# Fitting a nanobody to a strand edge and acidic helices on a PqqD family protein

A binder for this site on a PqqD family protein from Paracoccaceae faced a mixed chemical problem. An exposed strand offered backbone hydrogen bonds, while the neighboring helices set nonpolar side chains among acidic ones, which are costly to shield from water without a polar partner.

Target sequence: MSYVVSPDCVACDVDGGLAILNLKTNLYFGLDEVGAEVWGLLKEPTSVPELAQSIASNFEVSQAECENDISRLLDEMAQNGLVVRA

Starting nanobody (VHH): QVQLVESGGGLVQAGGSLRLSCAASRSIGSYYRMGWYRQAPGKQRELVADISRFGRTNYADSVKGRFTIARDNAKNTAYLQMNSLKPEDTAVYYCNAKSFNENLPDLWGQGTQVTVSS

Predicted structure:
């Protein structure tokens, strides 16, 4: 249930978010400020409930469905090799 | 294949309001930003507003304070509330979705005409 960023990726802060390069695939990804916060928290192994609590606290995002939205983002990030299960 | 379908356009007098909707035909997967662009005759297509899966918004300066974008992730639908409409807002409005994967192409709707008469 925990995730951590992939060691095969490098990230760079950009205006309004984060750019990520997967060094194994040479594909680029862009995240907004909420996604950038998720990435930062995942520099250490972190669970979806822990991520949701921190994100909901920090960003005033939509509240109720934050865990579901984070879980969907992580599924997509995992499919693209940006995060791995810990 | 995900399709984007716009609705809610039309003719309205200056000062009036319209609400646009953009529904995706199924889950949008990695297409995590939805929004609207507009194009008036003889002009380049320009961003109007967009919103991320987490509710983070951007607005063009020309619409700030008058337009509000919202999103219902469960329905895969975005909404643009357009208040205090001006003749300058007359354009075809196109729904757009962007993936966080920069190698995937954007999705575009067919467009809906908004006409604001004085």
């Amino acid at each position: 249930m925990s995730y951590v960023v992939s060691p095969d990726c490098v990230a760079c802060d950009v205006d309004g978010g984060l750019a990520i390069l997967n060094l194994k695939t040479n594909l680029y990804f862009g995240l907004d400020e909420v996604g950038a916060e998720v990435w930062g928290l995942l520099k250490e192994p972190t669970s979806v409930p822990e991520l949701a609590q921190s994100i909901a606290s920090n960003f005033e995002v939509s509240q109720a469905e934050c865990e579901n939205d984070i879980s969907r983002l992580l599924d997509e990030m995992a499919q693209n090799g940006l995060v791995v299960r810990a | 294949q995900v399709q984007l379908v716009e609705s809610g356009g039309g003719l309205v007098q200056a000062g009036g309001s319209l609400r646009l909707s953009c529904a995706a035909s199924r889950s949008i997967g990695s297409y995590y930003r939805m929004g609207w662009y507009r194009q008036a005759p003889g002009k380049q297509r320009e961003l109007v507003a967009d919103i991320s899966r987490f509710g983070r918004t951007n607005y063009a300066d020309s619409v700030k304070g008058r337009f509000t974008i919202a999103r219902d992730n469960a329905k895969n639908t975005a909404y643009l509330q357009m208040n205090s409409l001006k003749p300058e807002d007359t354009a075809v409005y196109y729904c757009n979705a962007k993936s966080f994967n920069e190698n995937l192409p954007d999705l575009w709707g067919q467009g809906t005409q908004v006409t604001v008469s004085s």

Every structure and outcome here came from computation, and none was measured at the bench. Each round made a substitution in the parent, the best binder up to that point. Residues are numbered sequentially along each chain, without an antibody numbering scheme.

## CDR3 along the strand

Round 1 made E102L, which outperformed the starting design in silico and became the parent. The binder's glutamate had paired its backbone with target Y28 and rested against target Y28 and F29. Leucine kept all of this and also reached target G30, suggesting that a nonpolar side chain suited this aromatic stretch. Among other shifts, binder R53 left target D69 for L73 and a salt bridge with E76.

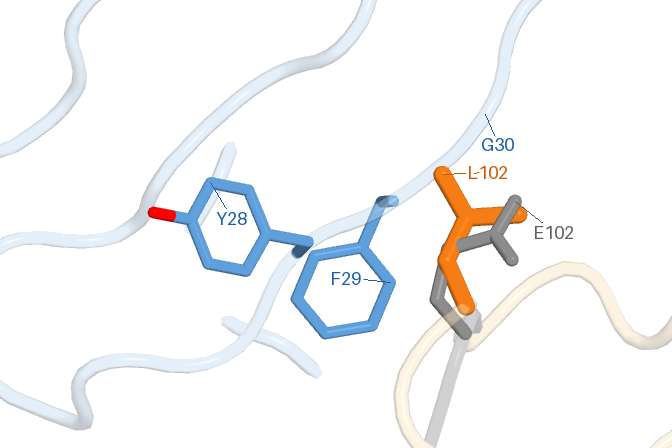
E102L beside target Y28, F29 and G30, with the old side chain gray, the new one orange and target residues blue. Here and below, any dashes link polar atoms that lie close in one sampled model; the description keeps to bonds found in a majority of the models.

In round 2, L102V was disfavored by the calculation. Valine preserved the backbone bond and the packing with target Y28 but lost target F29 and G30. Being nonpolar was apparently insufficient without leucine's reach, and L102 stayed.

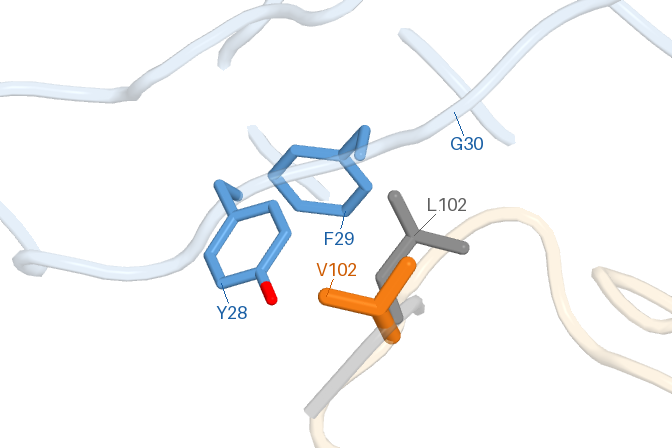
L102V with target Y28, F29 and G30.

## CDR1 beside the helix

Round 3 introduced G29K, predicted to be harmless but no improvement. Glycine had only grazed target E76, and lysine did the same. The added positive charge formed no salt bridge, and the parent kept its glycine.

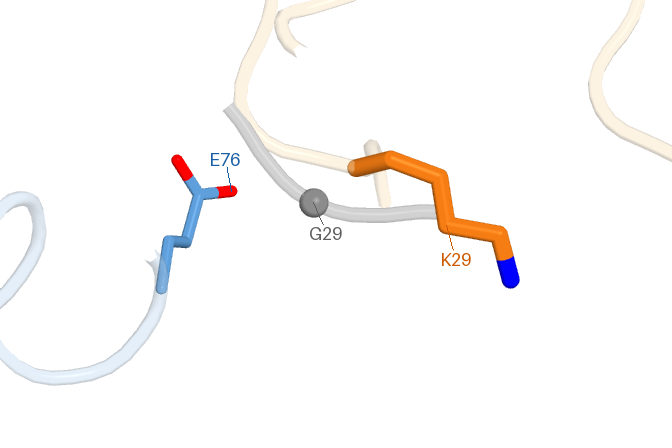
G29K near target E76.

S30H, in round 4, performed on a par with the parent. Serine had hydrogen bonded to target E76 through both backbone and side chain. Histidine retained those bonds and leaned on target R72, an extra contact that brought no evident benefit, so it was not kept.

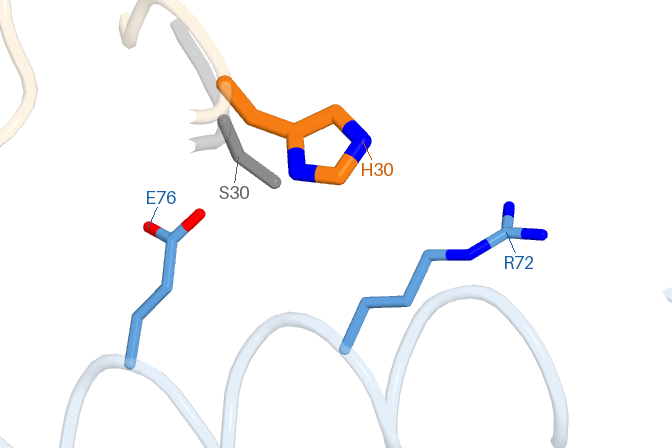
S30H with target R72 and E76.

Round 5 tried S30I, which left the prediction essentially unchanged and was not adopted. Isoleucine gave up the hydrogen bonds to target E76 and lay against target R72. Either the new packing offset the loss or those bonds contributed little.

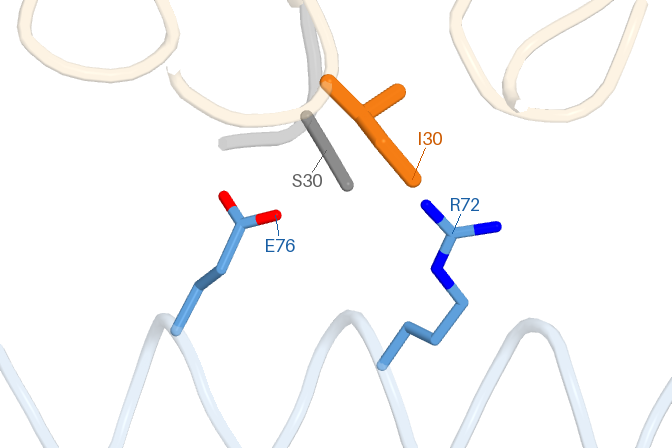
S30I alongside target R72 and E76.

## CDR3 and CDR1 where strand meets helix

With F100V, round 6 gave a design expected to be a much weaker binder. Phenylalanine had nestled among target F29, G30, L73, E76, M77 and L82, spanning strand and helix. Valine held the backbone bond to target G30 but packed only against target L31. It probably left the ring's space unfilled, and F100 was retained.

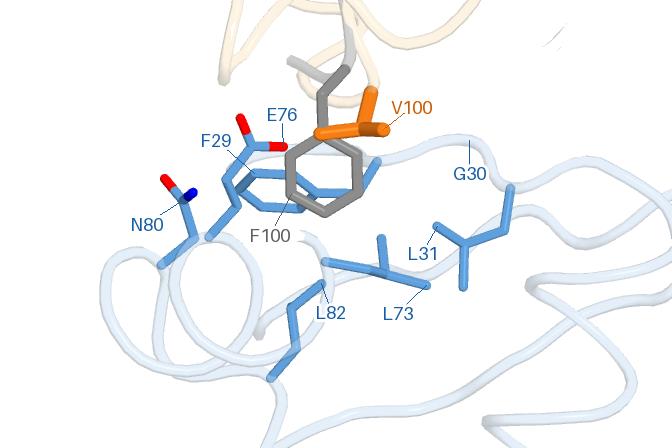
F100V amid target F29, G30, L31, L73, E76, N80 and L82.

In round 7, G29N was neutral in silico and was set aside. Asparagine made no consistent contact where glycine had brushed target E76, and binder Y32 stopped packing against target D32. Like the lysine result, this suggested that binder position 29 contributed little.

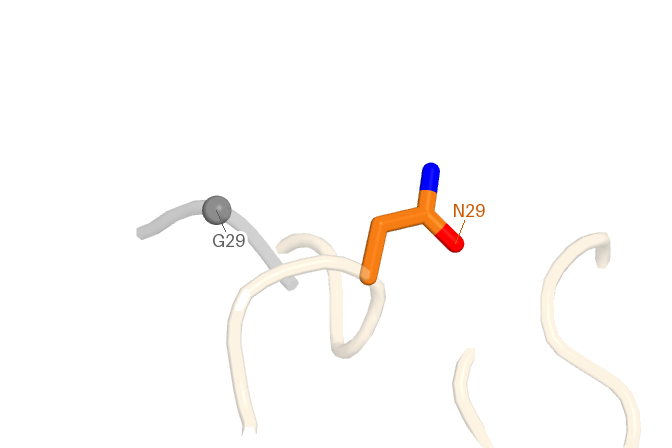
G29N, with the old binder laid onto the new pose and no target residue close enough to draw.

Round 8 tested F100Y, which underperformed the parent in silico. Tyrosine kept the backbone pairing and added hydrogen bonds to target N80 and the backbone of target E76. It also touched target L31, but no longer packed against target G30, L73 or L82. Accommodating the hydroxyl may have drawn the ring out of its nonpolar seat, a reminder that new hydrogen bonds need not repay lost packing.

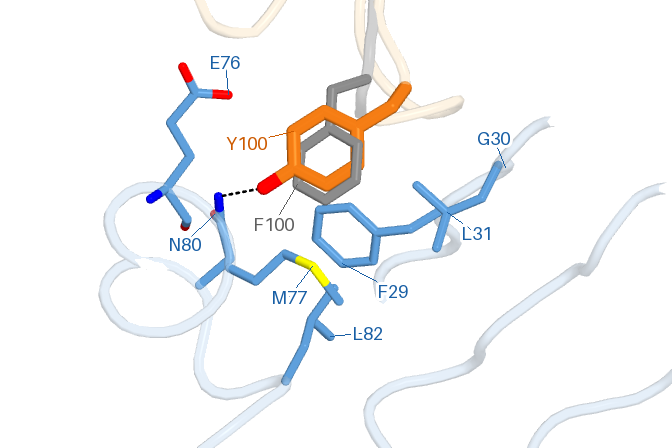
F100Y among target F29, G30, L31, E76, M77, N80 and L82.

## CDR2 across the helices

R56V, in round 9, made no appreciable difference to the prediction. Arginine had formed a salt bridge with target E33 and lain against target E33 and V34, which valine scarcely reached. The bridge seemed dispensable, as solvent-exposed ones often are, though the parent stayed unchanged.

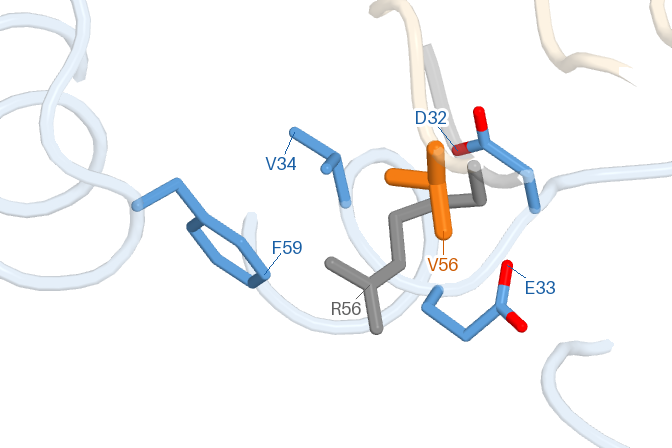
R56V near target D32, E33, V34 and F59.

Round 10 brought F54Y, which was predicted to be harmful. Phenylalanine had contacted target D32, V34, D69, I70 and L73, whereas tyrosine held only V34 and D69. Binder S52 also lost its hydrogen bond to target D32. The hydroxyl was plausibly a poor match for the nonpolar surface between the helices.

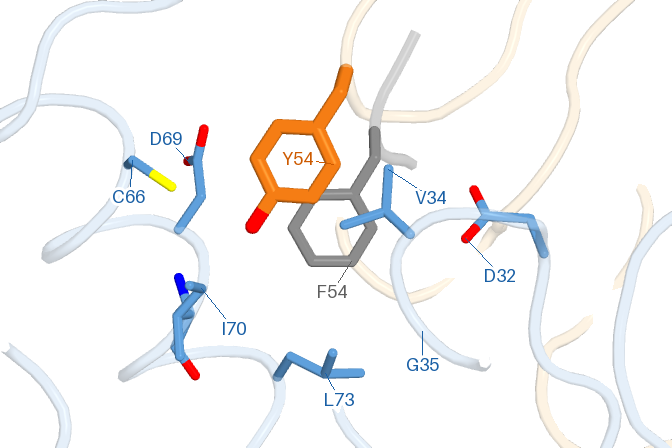
F54Y with target D32, V34, D69, I70 and L73.

In round 11, R56E came out about level with the parent and was not carried forward. Glutamate lost the salt bridge and put a negative charge near target D32 and E33, but it hydrogen bonded to the backbone of target E33 and V34. Those bonds may have balanced the repulsion, or charge may have mattered little here.

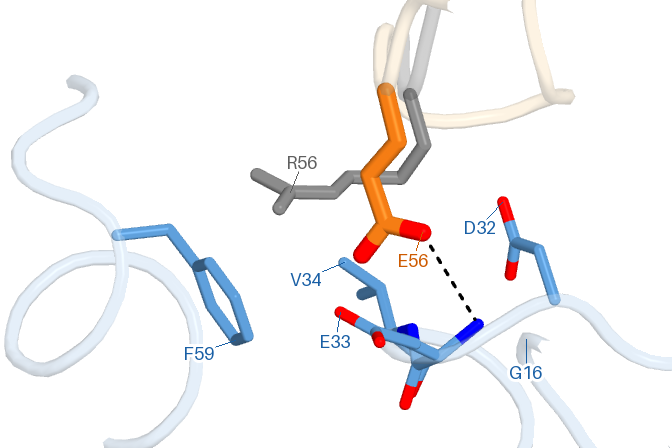
R56E beside target D32, E33, V34 and F59.

Round 12 made R53K, and the calculation disfavored it. Arginine had rested on target L73 and formed a salt bridge with target E76, while lysine merely skimmed target D69 and R72. Binder F100 lost target L73 as well. Positive charge alone seemed unable to replace arginine's longer side chain and flat guanidinium group.

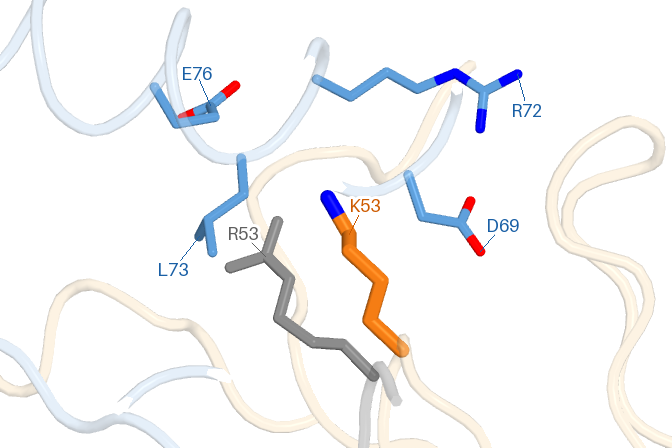
R53K with target D69, R72, L73 and E76.

## CDR1 at the end of the strand

Y32K, in round 13, outperformed the parent in silico by a wide margin, making E102L+Y32K the new parent. Tyrosine had covered target G30, L31 and D32, and lysine kept G30 and L31. Binder F100 gained target L31, while binder R53 lost its salt bridge to target E76.

These contacts did not readily explain so large a gain. A slimmer, positively charged side chain may have suited the acidic surroundings, although lysine formed no salt bridge of its own.

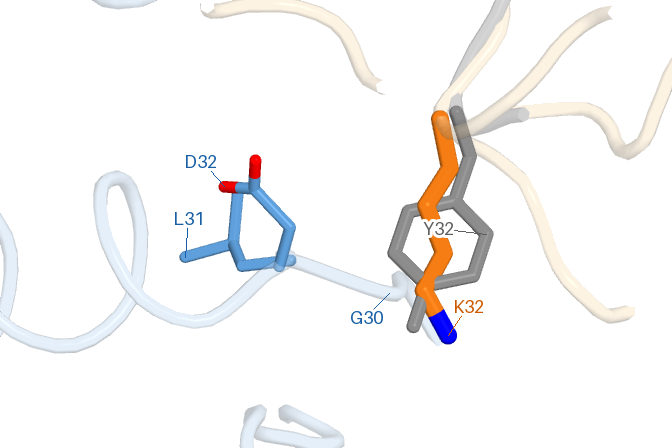
Y32K against target G30, L31 and D32.

## CDR2 and CDR1 around target L73

Round 14 tried R53L, predicted to be very harmful. Leucine touched target L73 just as arginine had, though binder K32 lost target L31 and binder F100 stopped packing against target G30. The direct contacts offered no explanation. Taken with the lysine result, this hinted that arginine helped position the neighboring loops, even without its salt bridge.

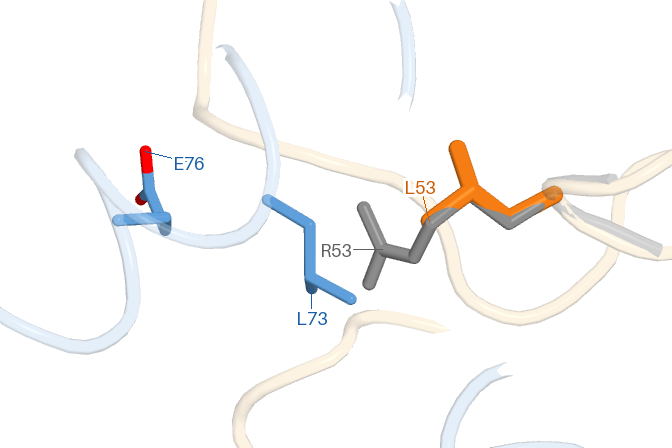
R53L beside target L73 and E76.

In round 15, S30Y fell far below the parent in silico. Tyrosine traded serine's hydrogen bonds to target E76 for packing against target L73 and E76. Binder R53 moved off target L73 to pair with target D69, near the like charge of target R72, and binder S52 let go of target D32. Since isoleucine had shed the same hydrogen bonds harmlessly in the earlier parent, disturbance of CDR2 by the bulky ring seemed the likelier cause.

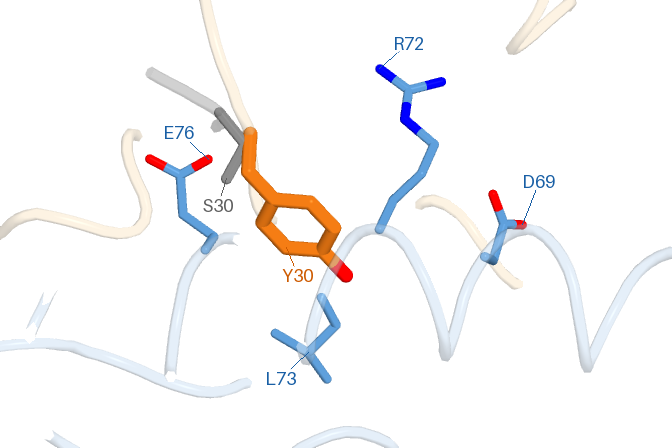
S30Y with target D69, R72, L73 and E76.

F54L, in round 16, was strongly disfavored by the calculation. Leucine kept target V34 and D69 but missed I70 and L73, and binder F100 lost its packing with target G30 and L73. The smaller side chain apparently could not fill the ring's place.

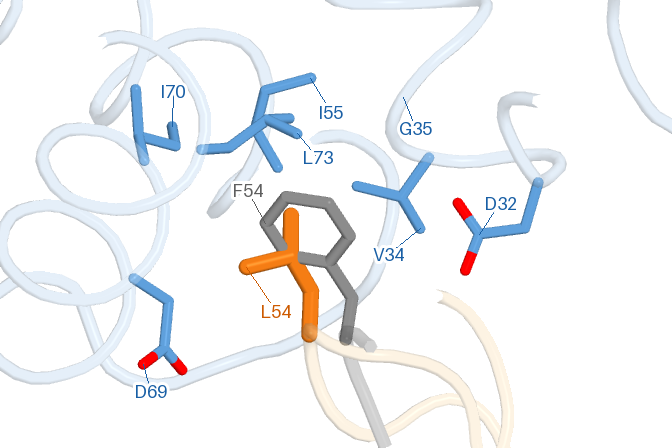
F54L among target D32, V34, D69, I70 and L73.

Round 17 introduced F54I, expected to give a far weaker binder. Isoleucine likewise held target V34 and D69 and lost I70 and L73, touching target V61 instead. Binder R33 gained a salt bridge to target D32 as binder S52 lost its hold there. Every replacement for F54 had thus surrendered target I70 and L73, pointing to that packing as the ring's main contribution.

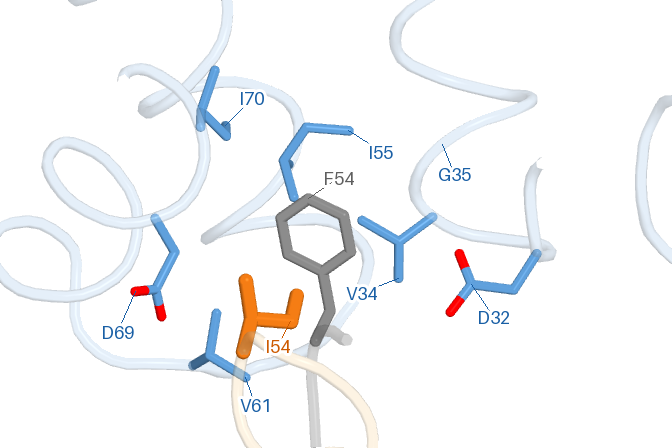
F54I amid target D32, V34, V61, D69 and I70.

## The interface as a whole

The best design was E102L+Y32K, which far outperformed the start in silico and had a confidently predicted interface.

Final sequence: QVQLVESGGGLVQAGGSLRLSCAASRSIGSYKRMGWYRQAPGKQRELVADISRFGRTNYADSVKGRFTIARDNAKNTAYLQMNSLKPEDTAVYYCNAKSFNLNLPDLWGQGTQVTVSS

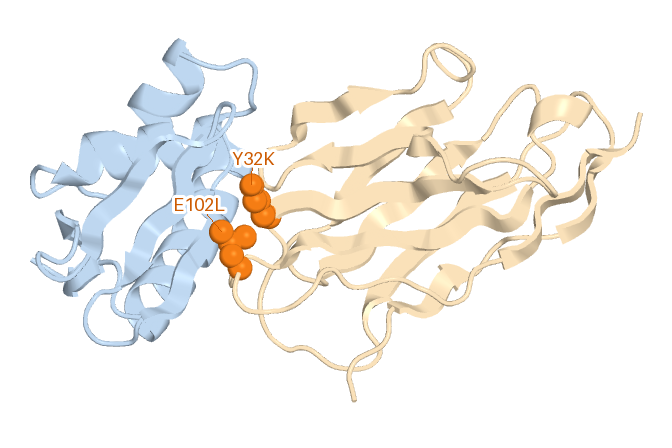
The final complex, with the target pale blue, the binder pale orange and the side chains from E102L+Y32K as orange spheres.

The predictions favored a binder anchored by phenylalanines, with F54 reaching target I70 and L73 and F100 spanning strand and helix. They also favored CDR3 backbone pairing with target Y28 and G30, a nonpolar side chain of leucine's reach at binder position 102, lysine at 32 and arginine at 53. Binder positions 29 and 56 tolerated the substitutions tried, and position 30 accepted histidine or isoleucine in place of serine.

The calculation argued against shrinking either anchoring phenylalanine or adding a hydroxyl to it, shortening binder L102, replacing binder R53 with lysine or leucine, and placing tyrosine at binder position 30. Despite the target's many acidic residues, the predictions generally favored preserving close nonpolar packing over exchanging it for new hydrogen bonds or salt bridges.